An arginine flanked by glycines stands out in the proline-rich tail of the target, UPF0235 protein GYA21_18475 from Myxococcia. That tail and a neighbouring, largely nonpolar patch formed the site for a nanobody binder. All structures and binding effects here were computed, and only experiments could confirm them.

Target sequence: MPAYLATQRDGRLRLEVWAQPGANRTEIVGLHGDHLKIRLKSPPADGRANQELIRFLAETLALPARAIELVAGHAGRKKSLLLAGIAMAEAAARLGGRGPLPGPEAP

Starting nanobody, numbered sequentially along its chain: EVQLVESGGGLVQAGGSLRLSCAASGSISNIQYTGWYRQAPGKQRVVVASINLFGVAQYSNSVKGRFTISRDNAKNTVYLQMNSLKPEDTAVYYCWLRLWSGREYWGQGTQVTVSS

Predicted starting complex, target first:
Amino acid sequence: MPAYLATQRDGRLRLEVWAQPGANRTEIVGLHGDHLKIRLKSPPADGRANQELIRFLAETLALPARAIELVAGHAGRKKSLLLAGIAMAEAAARLGGRGPLPGPEAP
Amino acid sequence: EVQLVESGGGLVQAGGSLRLSCAASGSISNIQYTGWYRQAPGKQRVVVASINLFGVAQYSNSVKGRFTISRDNAKNTVYLQMNSLKPEDTAVYYCWLRLWSGREYWGQGTQVTVSS
């Protein structure tokens, strides 16, 4: 399992993020060390970066915002979040993409 | 700049196994997908298997249950374990990766030949 996405004992998933504010759009762009690197559409000095991160993850994971809890890194770039109500396999597919598939084999 | 080096191809009898390897040069932190395509003589290059940053794999129907893609992050290497090989699997196999930017890189290809 990757260091940036892991199952907790309570069934929630823990996601480790390196958040980079000041981007033109919010998007996953790769890794920063052991953290999923996400650029955020927010001013660098604006305290709303955490709200934008939660909005983006909720949209990407198809979760309500209340299912996503920021548990560390409120003031820093390294952030830890807990994700409720989603299985590891689905979260991994939504965050990373499913990749190219040959033709019509999808159900 | 990324360079991909494949190895592990060759000649094998039907029912046999091969393990392909693809090493990427340098440290690459922005790969979204990596995987394998193949091109049989006279045919188009098609995807065989891919794996994302989180380990989610996709397979063509013709190889499901026989082939397994995996990655070793410490070695910057992706593997394709090919079991129960059939003559229909004969092709040049290309390592491939796509960055989050959408930029793609291809290996030069390695020949796999499965004799009956």

Initially, binder CDR2 residues Leu53 and Phe54 covered the patch around target Tyr4, while binder Asn52 hydrogen-bonded to the backbone of target Ala92 and Gly97. Binder Ser29 and Trp100 met a target strand, and binder Tyr33, Gln58 and Trp96 lay along the tail.

The first trial, Tyr33→His with Gln58→Asp, was predicted to perform worse than the starting design and was dropped. Gln58 had rested against target Arg98, but aspartate found no lasting partner despite its complementary charge. His33 gained a hydrogen bond to the backbone of target Gly97, while binder Asn52 lost its own.

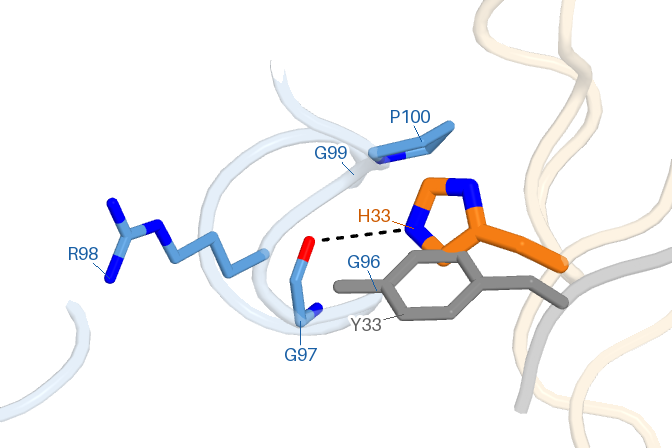
Tyr33→His beside target Gly96 to Pro100, with the old side chain gray, the new one orange and target residues blue. Dashes in these pictures mark polar contacts in a single prediction; the discussion ignores those that don't recur across predictions.

With Val56→Phe and Gln58→Arg, predicted affinity rose, and both edits were carried forward. Phe56 kept valine's contacts with target Ala92 and Ala93 and added Arg98. Arg58 reached beyond target Arg98 to Leu101 and Pro102 and hydrogen-bonded to the Gly99 backbone. Greater reach probably helped, though neither edit was tested alone.

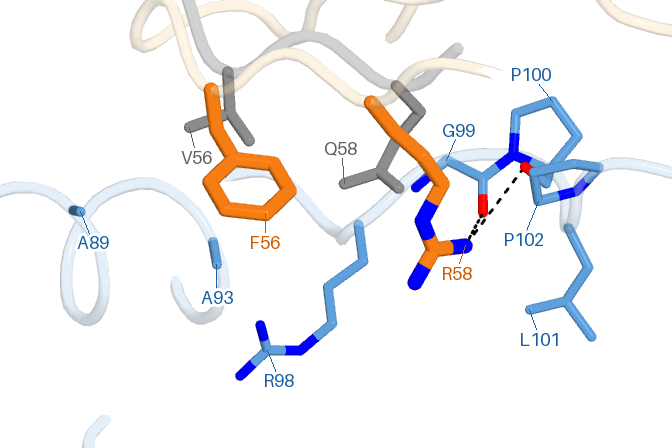
Val56→Phe and Gln58→Arg with target Ala93 and Arg98 to Pro102.

Once Asn30→Asp and Ser50→Lys were introduced, modelled binding was far looser than for the best design so far. Asn30 had only grazed target Val29 and Gly30, while Ser50 sat against target Pro100, where lysine may have been too long. No reliable complex emerged to check this.

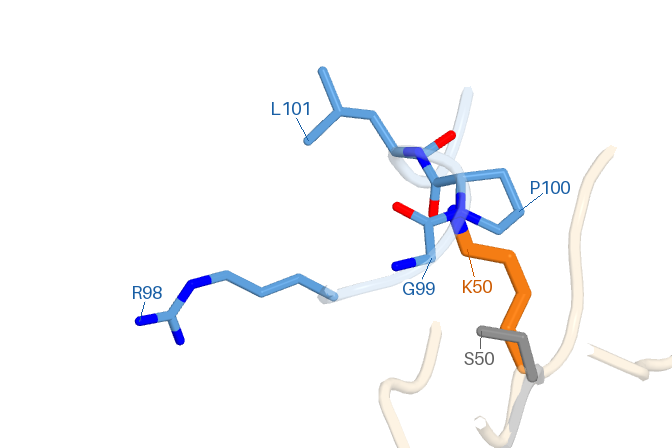
Ser50→Lys, laid onto the earlier pose, near target Arg98 to Leu101.

The Asn52→Ser and Phe54→Val variant performed far worse in prediction and could not be placed with confidence. Phe54 had nestled among target Tyr4, Leu5, Leu36, Ala92, Leu95 and Gly96. Valine would probably underfill that hollow, and serine might fall short of asparagine's two backbone partners.

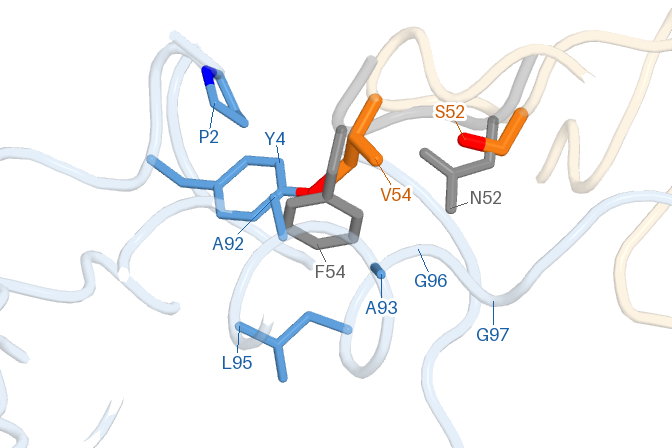
Asn52→Ser and Phe54→Val with target Tyr4, Ala92, Leu95 and Gly97.

For Asn52→Thr with Phe56→Tyr, computed affinity fell sharply, leaving the geometry uncertain. Threonine lacks the amide with which Asn52 had bridged target Ala92 and Gly97, and tyrosine brings a hydroxyl to a ring that had lain on target alanines. Either could have been responsible.

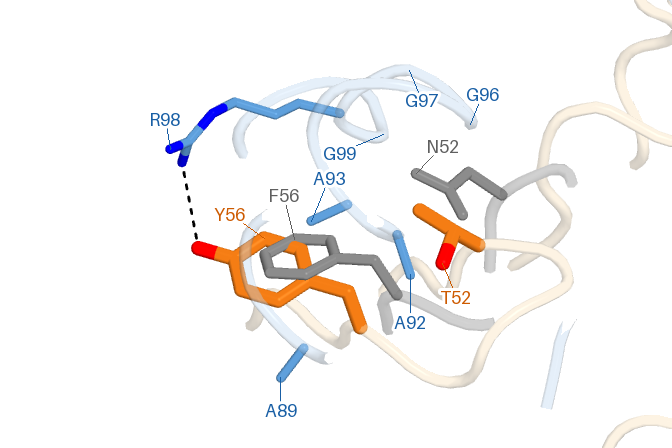
Asn52→Thr and Phe56→Tyr with target Ala92, Ala93, Gly97 and Arg98.

With Ser50→Val and Tyr59→Asp, the nanobody was expected to bind much more loosely, and its position was unresolved. Even valine may have crowded the place serine had occupied beside target Pro100. Tyr59 had merely brushed target Pro102, but its ring may have supported the nanobody's own fold.

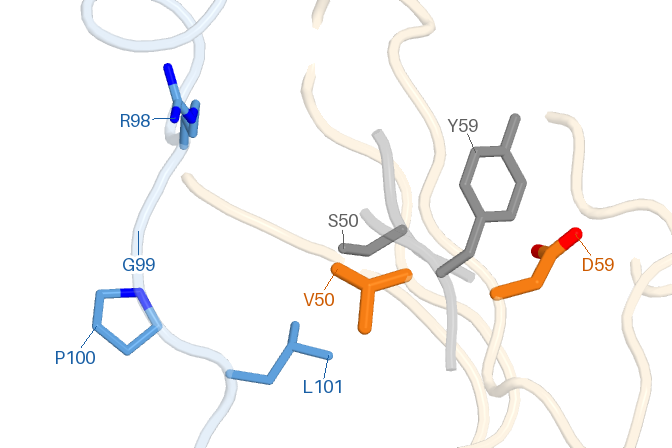
Ser50→Val and Tyr59→Asp near target Arg98 to Leu101.

Leu53→Glu with Phe56→Met was predicted to fare far worse than the best design so far and gave no dependable structure. Leu53 had lain against target Tyr4 and Leu31, where burying a charge would probably be costly. Methionine also replaced the flat ring that had met target Ala92, Ala93 and Arg98.

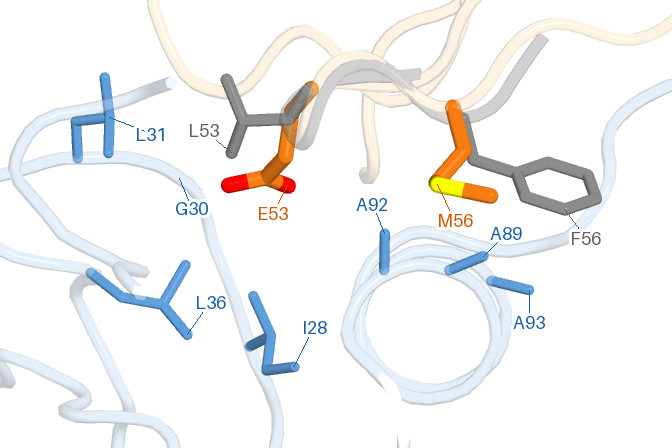
Leu53→Glu and Phe56→Met, overlaid on the earlier pose, with target Leu31, Ala92 and Ala93.

For Leu53→Met with Phe54→Leu, predicted affinity dropped steeply, and no trustworthy arrangement was found. Both side chains stayed hydrophobic, which suggests that the patch around target Tyr4 required a particular shape as well as nonpolar chemistry.

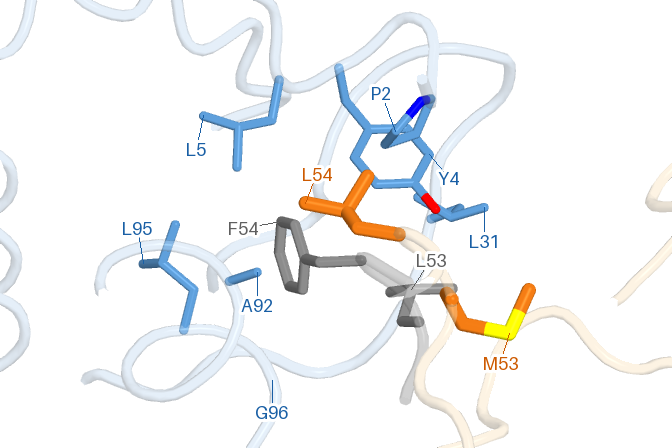
Leu53→Met and Phe54→Leu, set on the earlier pose, with target Tyr4, Leu31 and Leu95.

After Tyr33→Ile and Arg58→Asn, modelled binding was about as before, so the best design so far stood. Ile33 still touched target Gly97 and Gly99, but both edited positions lost their hydrogen bonds to the Gly99 backbone, and Asn58 hardly reached the tail. New packing of binder Tyr37 and Val47 against target Pro100 may have compensated.

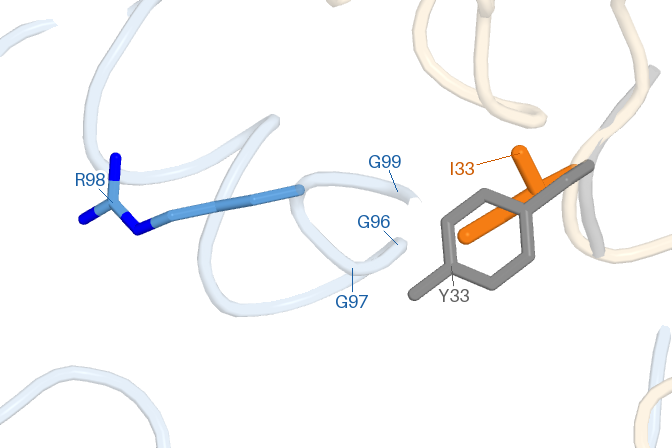
Tyr33→Ile beside target Gly96 to Gly99.

The Ser50→Asp and Arg58→Asn variant was computed to perform worse. Asp50 remained against target Pro100, while Asn58 traded arginine's broad contacts for a hydrogen bond to the backbone of target Arg98. Because Asn58 had been tolerated in the preceding trial, a charge beside proline was a plausible cause, although the partner edits differed.

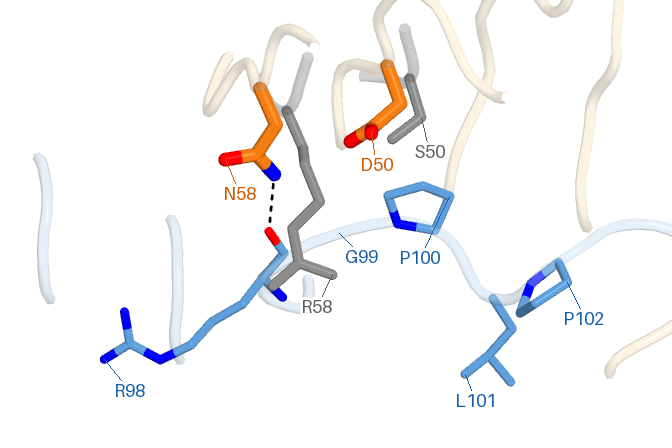
Ser50→Asp and Arg58→Asn along target Arg98 to Pro102.

With Leu53→Phe and Trp100→Phe, expected affinity fell a long way. Phe53 kept leucine's contacts and added target Leu36, but the smaller ring at binder position 100 lost target Gly96. The backbone hydrogen bond between binder Ser29 and target Leu31 also vanished, suggesting a poorer fit along the strand.

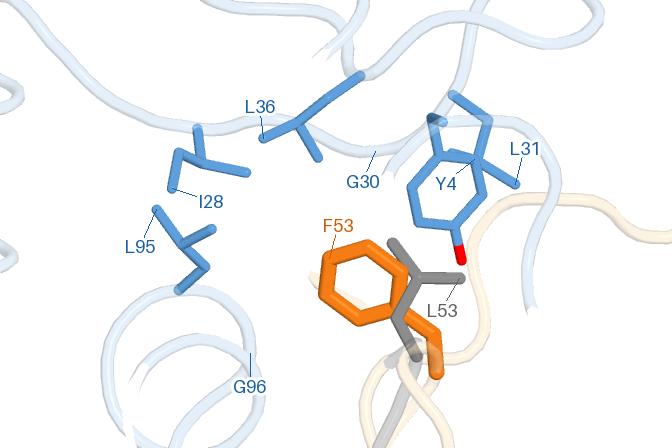
Leu53→Phe among target Tyr4, Leu31 and Leu36.

Given Leu53→Met and Phe56→Trp, the nanobody was predicted to bind far more weakly, with no clear placement. Flexible methionine may have fitted target Tyr4 and Leu31 less snugly than leucine, or tryptophan may have been too bulky for phenylalanine's seat on the target helix.

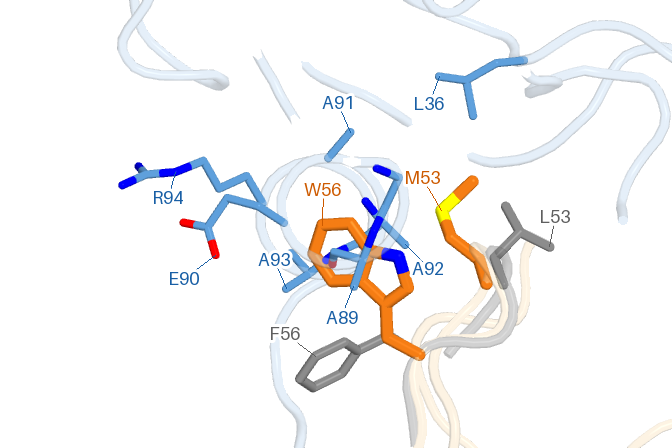
Leu53→Met and Phe56→Trp, laid onto the earlier pose, with target Leu36 and Met88 to Arg94.

The Gln32→Lys and Leu99→Arg variant performed better in prediction and became the best design so far. Lys32 gave up glutamine's hydrogen bond to the backbone of target Gly96, and neither residue at binder position 99 touched the target steadily. Binder Ser60 gained contact with target Pro102, but the contacts did not really explain the improvement.

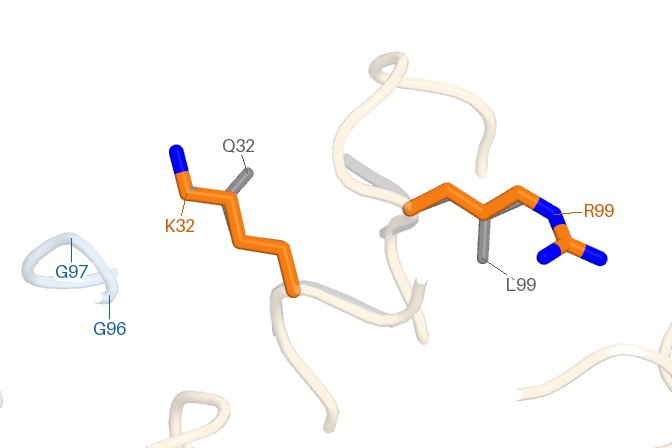
Gln32→Lys and Leu99→Arg with target Gly96 and Gly97.

For Phe54→Tyr with Tyr59→Phe, computed affinity fell far below that of the new best, and the complex was poorly defined. Tyr59 had scarcely met target Pro102, so the likelier cause was a hydroxyl pushed into the nonpolar hollow that Phe54 had filled.

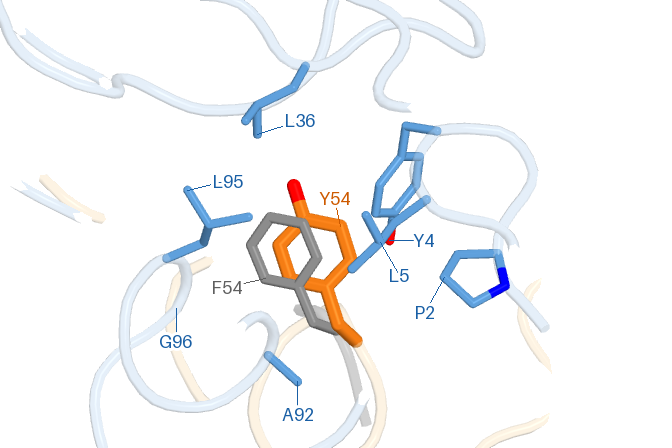
Phe54→Tyr, overlaid on the earlier pose, among target Tyr4, Leu5, Leu36 and Leu95.

Once Asn30→Tyr and Ser50→Leu were made, modelled binding loosened greatly, with no convincing pose. Asn30 had lightly touched target Val29 and Gly30, and Ser50 by then only skimmed target Arg98 to Pro100. Such light contact may still have left no room for larger side chains.

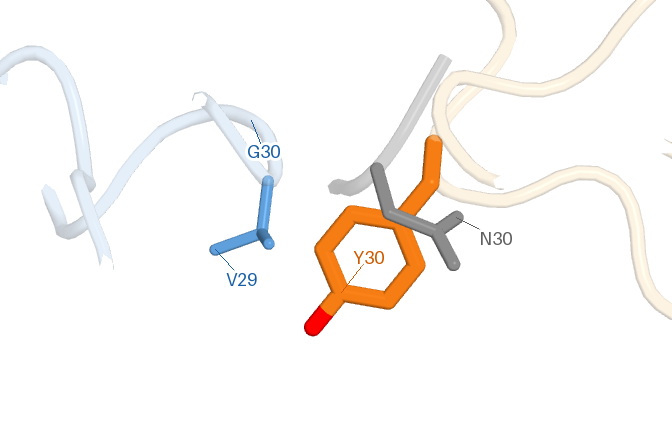
Asn30→Tyr beside target Val29 and Gly30.

Asn52→Asp with Phe54→Met was predicted to do far worse, and its contacts could not be established. Unlike asparagine, aspartate cannot donate side-chain hydrogen bonds, which probably mattered at the backbone of target Ala92 and Gly97. Methionine also removed the aromatic ring beside target Tyr4.

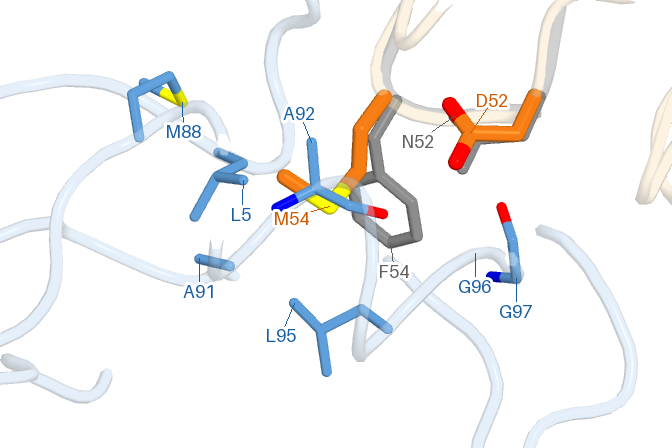
Asn52→Asp and Phe54→Met, set on the earlier pose, with target Leu5, Ala92 and Gly97.

For Arg58→Trp with Trp96→Phe, predicted affinity fell. Phe96 preserved the contact with target Pro100, but Trp58 only brushed the tail along which arginine had stretched. Binder positions 58 and 33 both lost their hydrogen bonds to target Gly99, so bulk apparently did not replace flexible, polar reach.

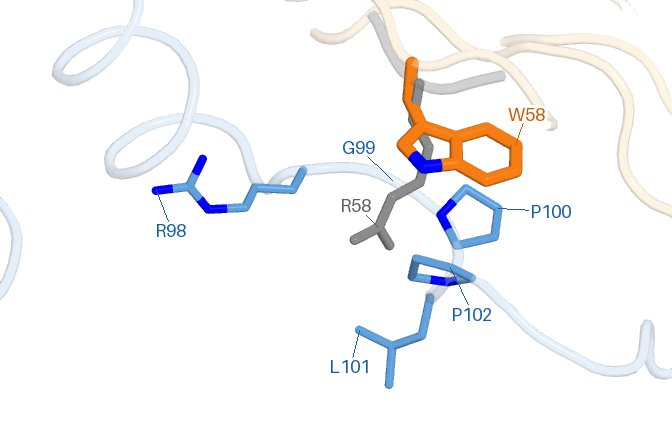
Arg58→Trp along target Arg98 to Pro102.

With Leu53→Arg and Phe56→Ile, binding was expected to be far looser, and no reliable model resulted. Arginine brought charge to where leucine had met target Tyr4 and Leu31, and isoleucine probably lacked phenylalanine's reach to target Arg98.

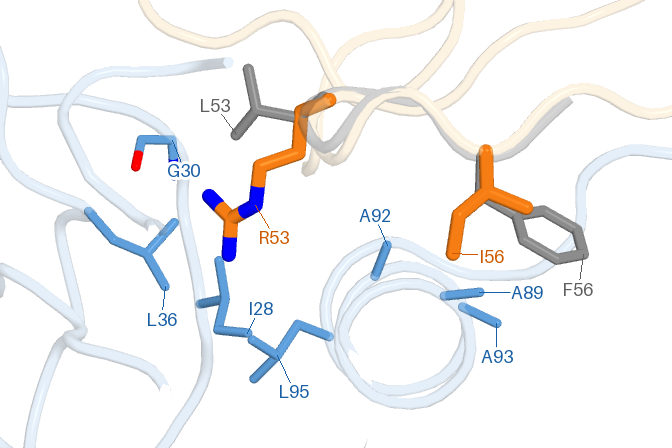
Leu53→Arg and Phe56→Ile, laid onto the earlier pose, with target Leu36, Ala92 and Ala93.

The best design overall carried Gln32→Lys, Val56→Phe, Gln58→Arg and Leu99→Arg, and was predicted to bind far better than the start. Its confidently modelled interface extended to target Glu105, which formed a salt bridge with binder Arg38 and a hydrogen bond with binder Ser62.

Final sequence: EVQLVESGGGLVQAGGSLRLSCAASGSISNIKYTGWYRQAPGKQRVVVASINLFGFARYSNSVKGRFTISRDNAKNTVYLQMNSLKPEDTAVYYCWLRRWSGREYWGQGTQVTVSS

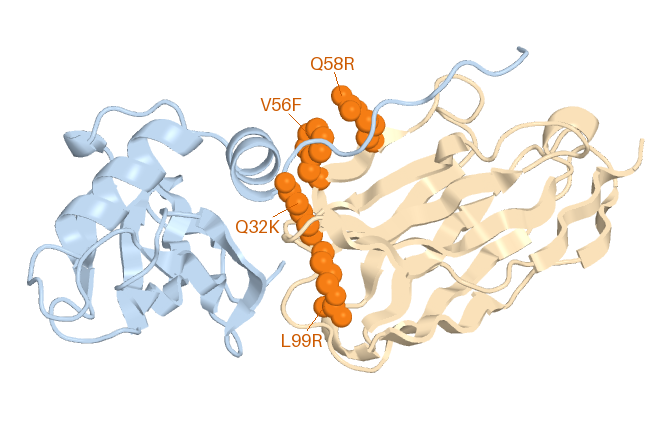
The final complex, with the target pale blue, the binder pale orange and side chains that differ from the start as orange spheres.

The predictions favored a binder built around CDR2: Asn52 to hydrogen-bond with the target backbone, and Leu53 and Phe54 to fit the nonpolar patch. Every variant altering one of these fared far worse, though always as part of a pair of edits. They also favored phenylalanine at binder position 56, against the helix, together with arginine at 58, along the tail. Binder Ser29 and Trp100 held the strand, while Lys32 and Arg99 helped jointly for unclear reasons. The changes to avoid appeared to be added charge, added polarity or altered shape at binder positions 53 and 54, loss of the amide at 52, and anything larger than serine at 50.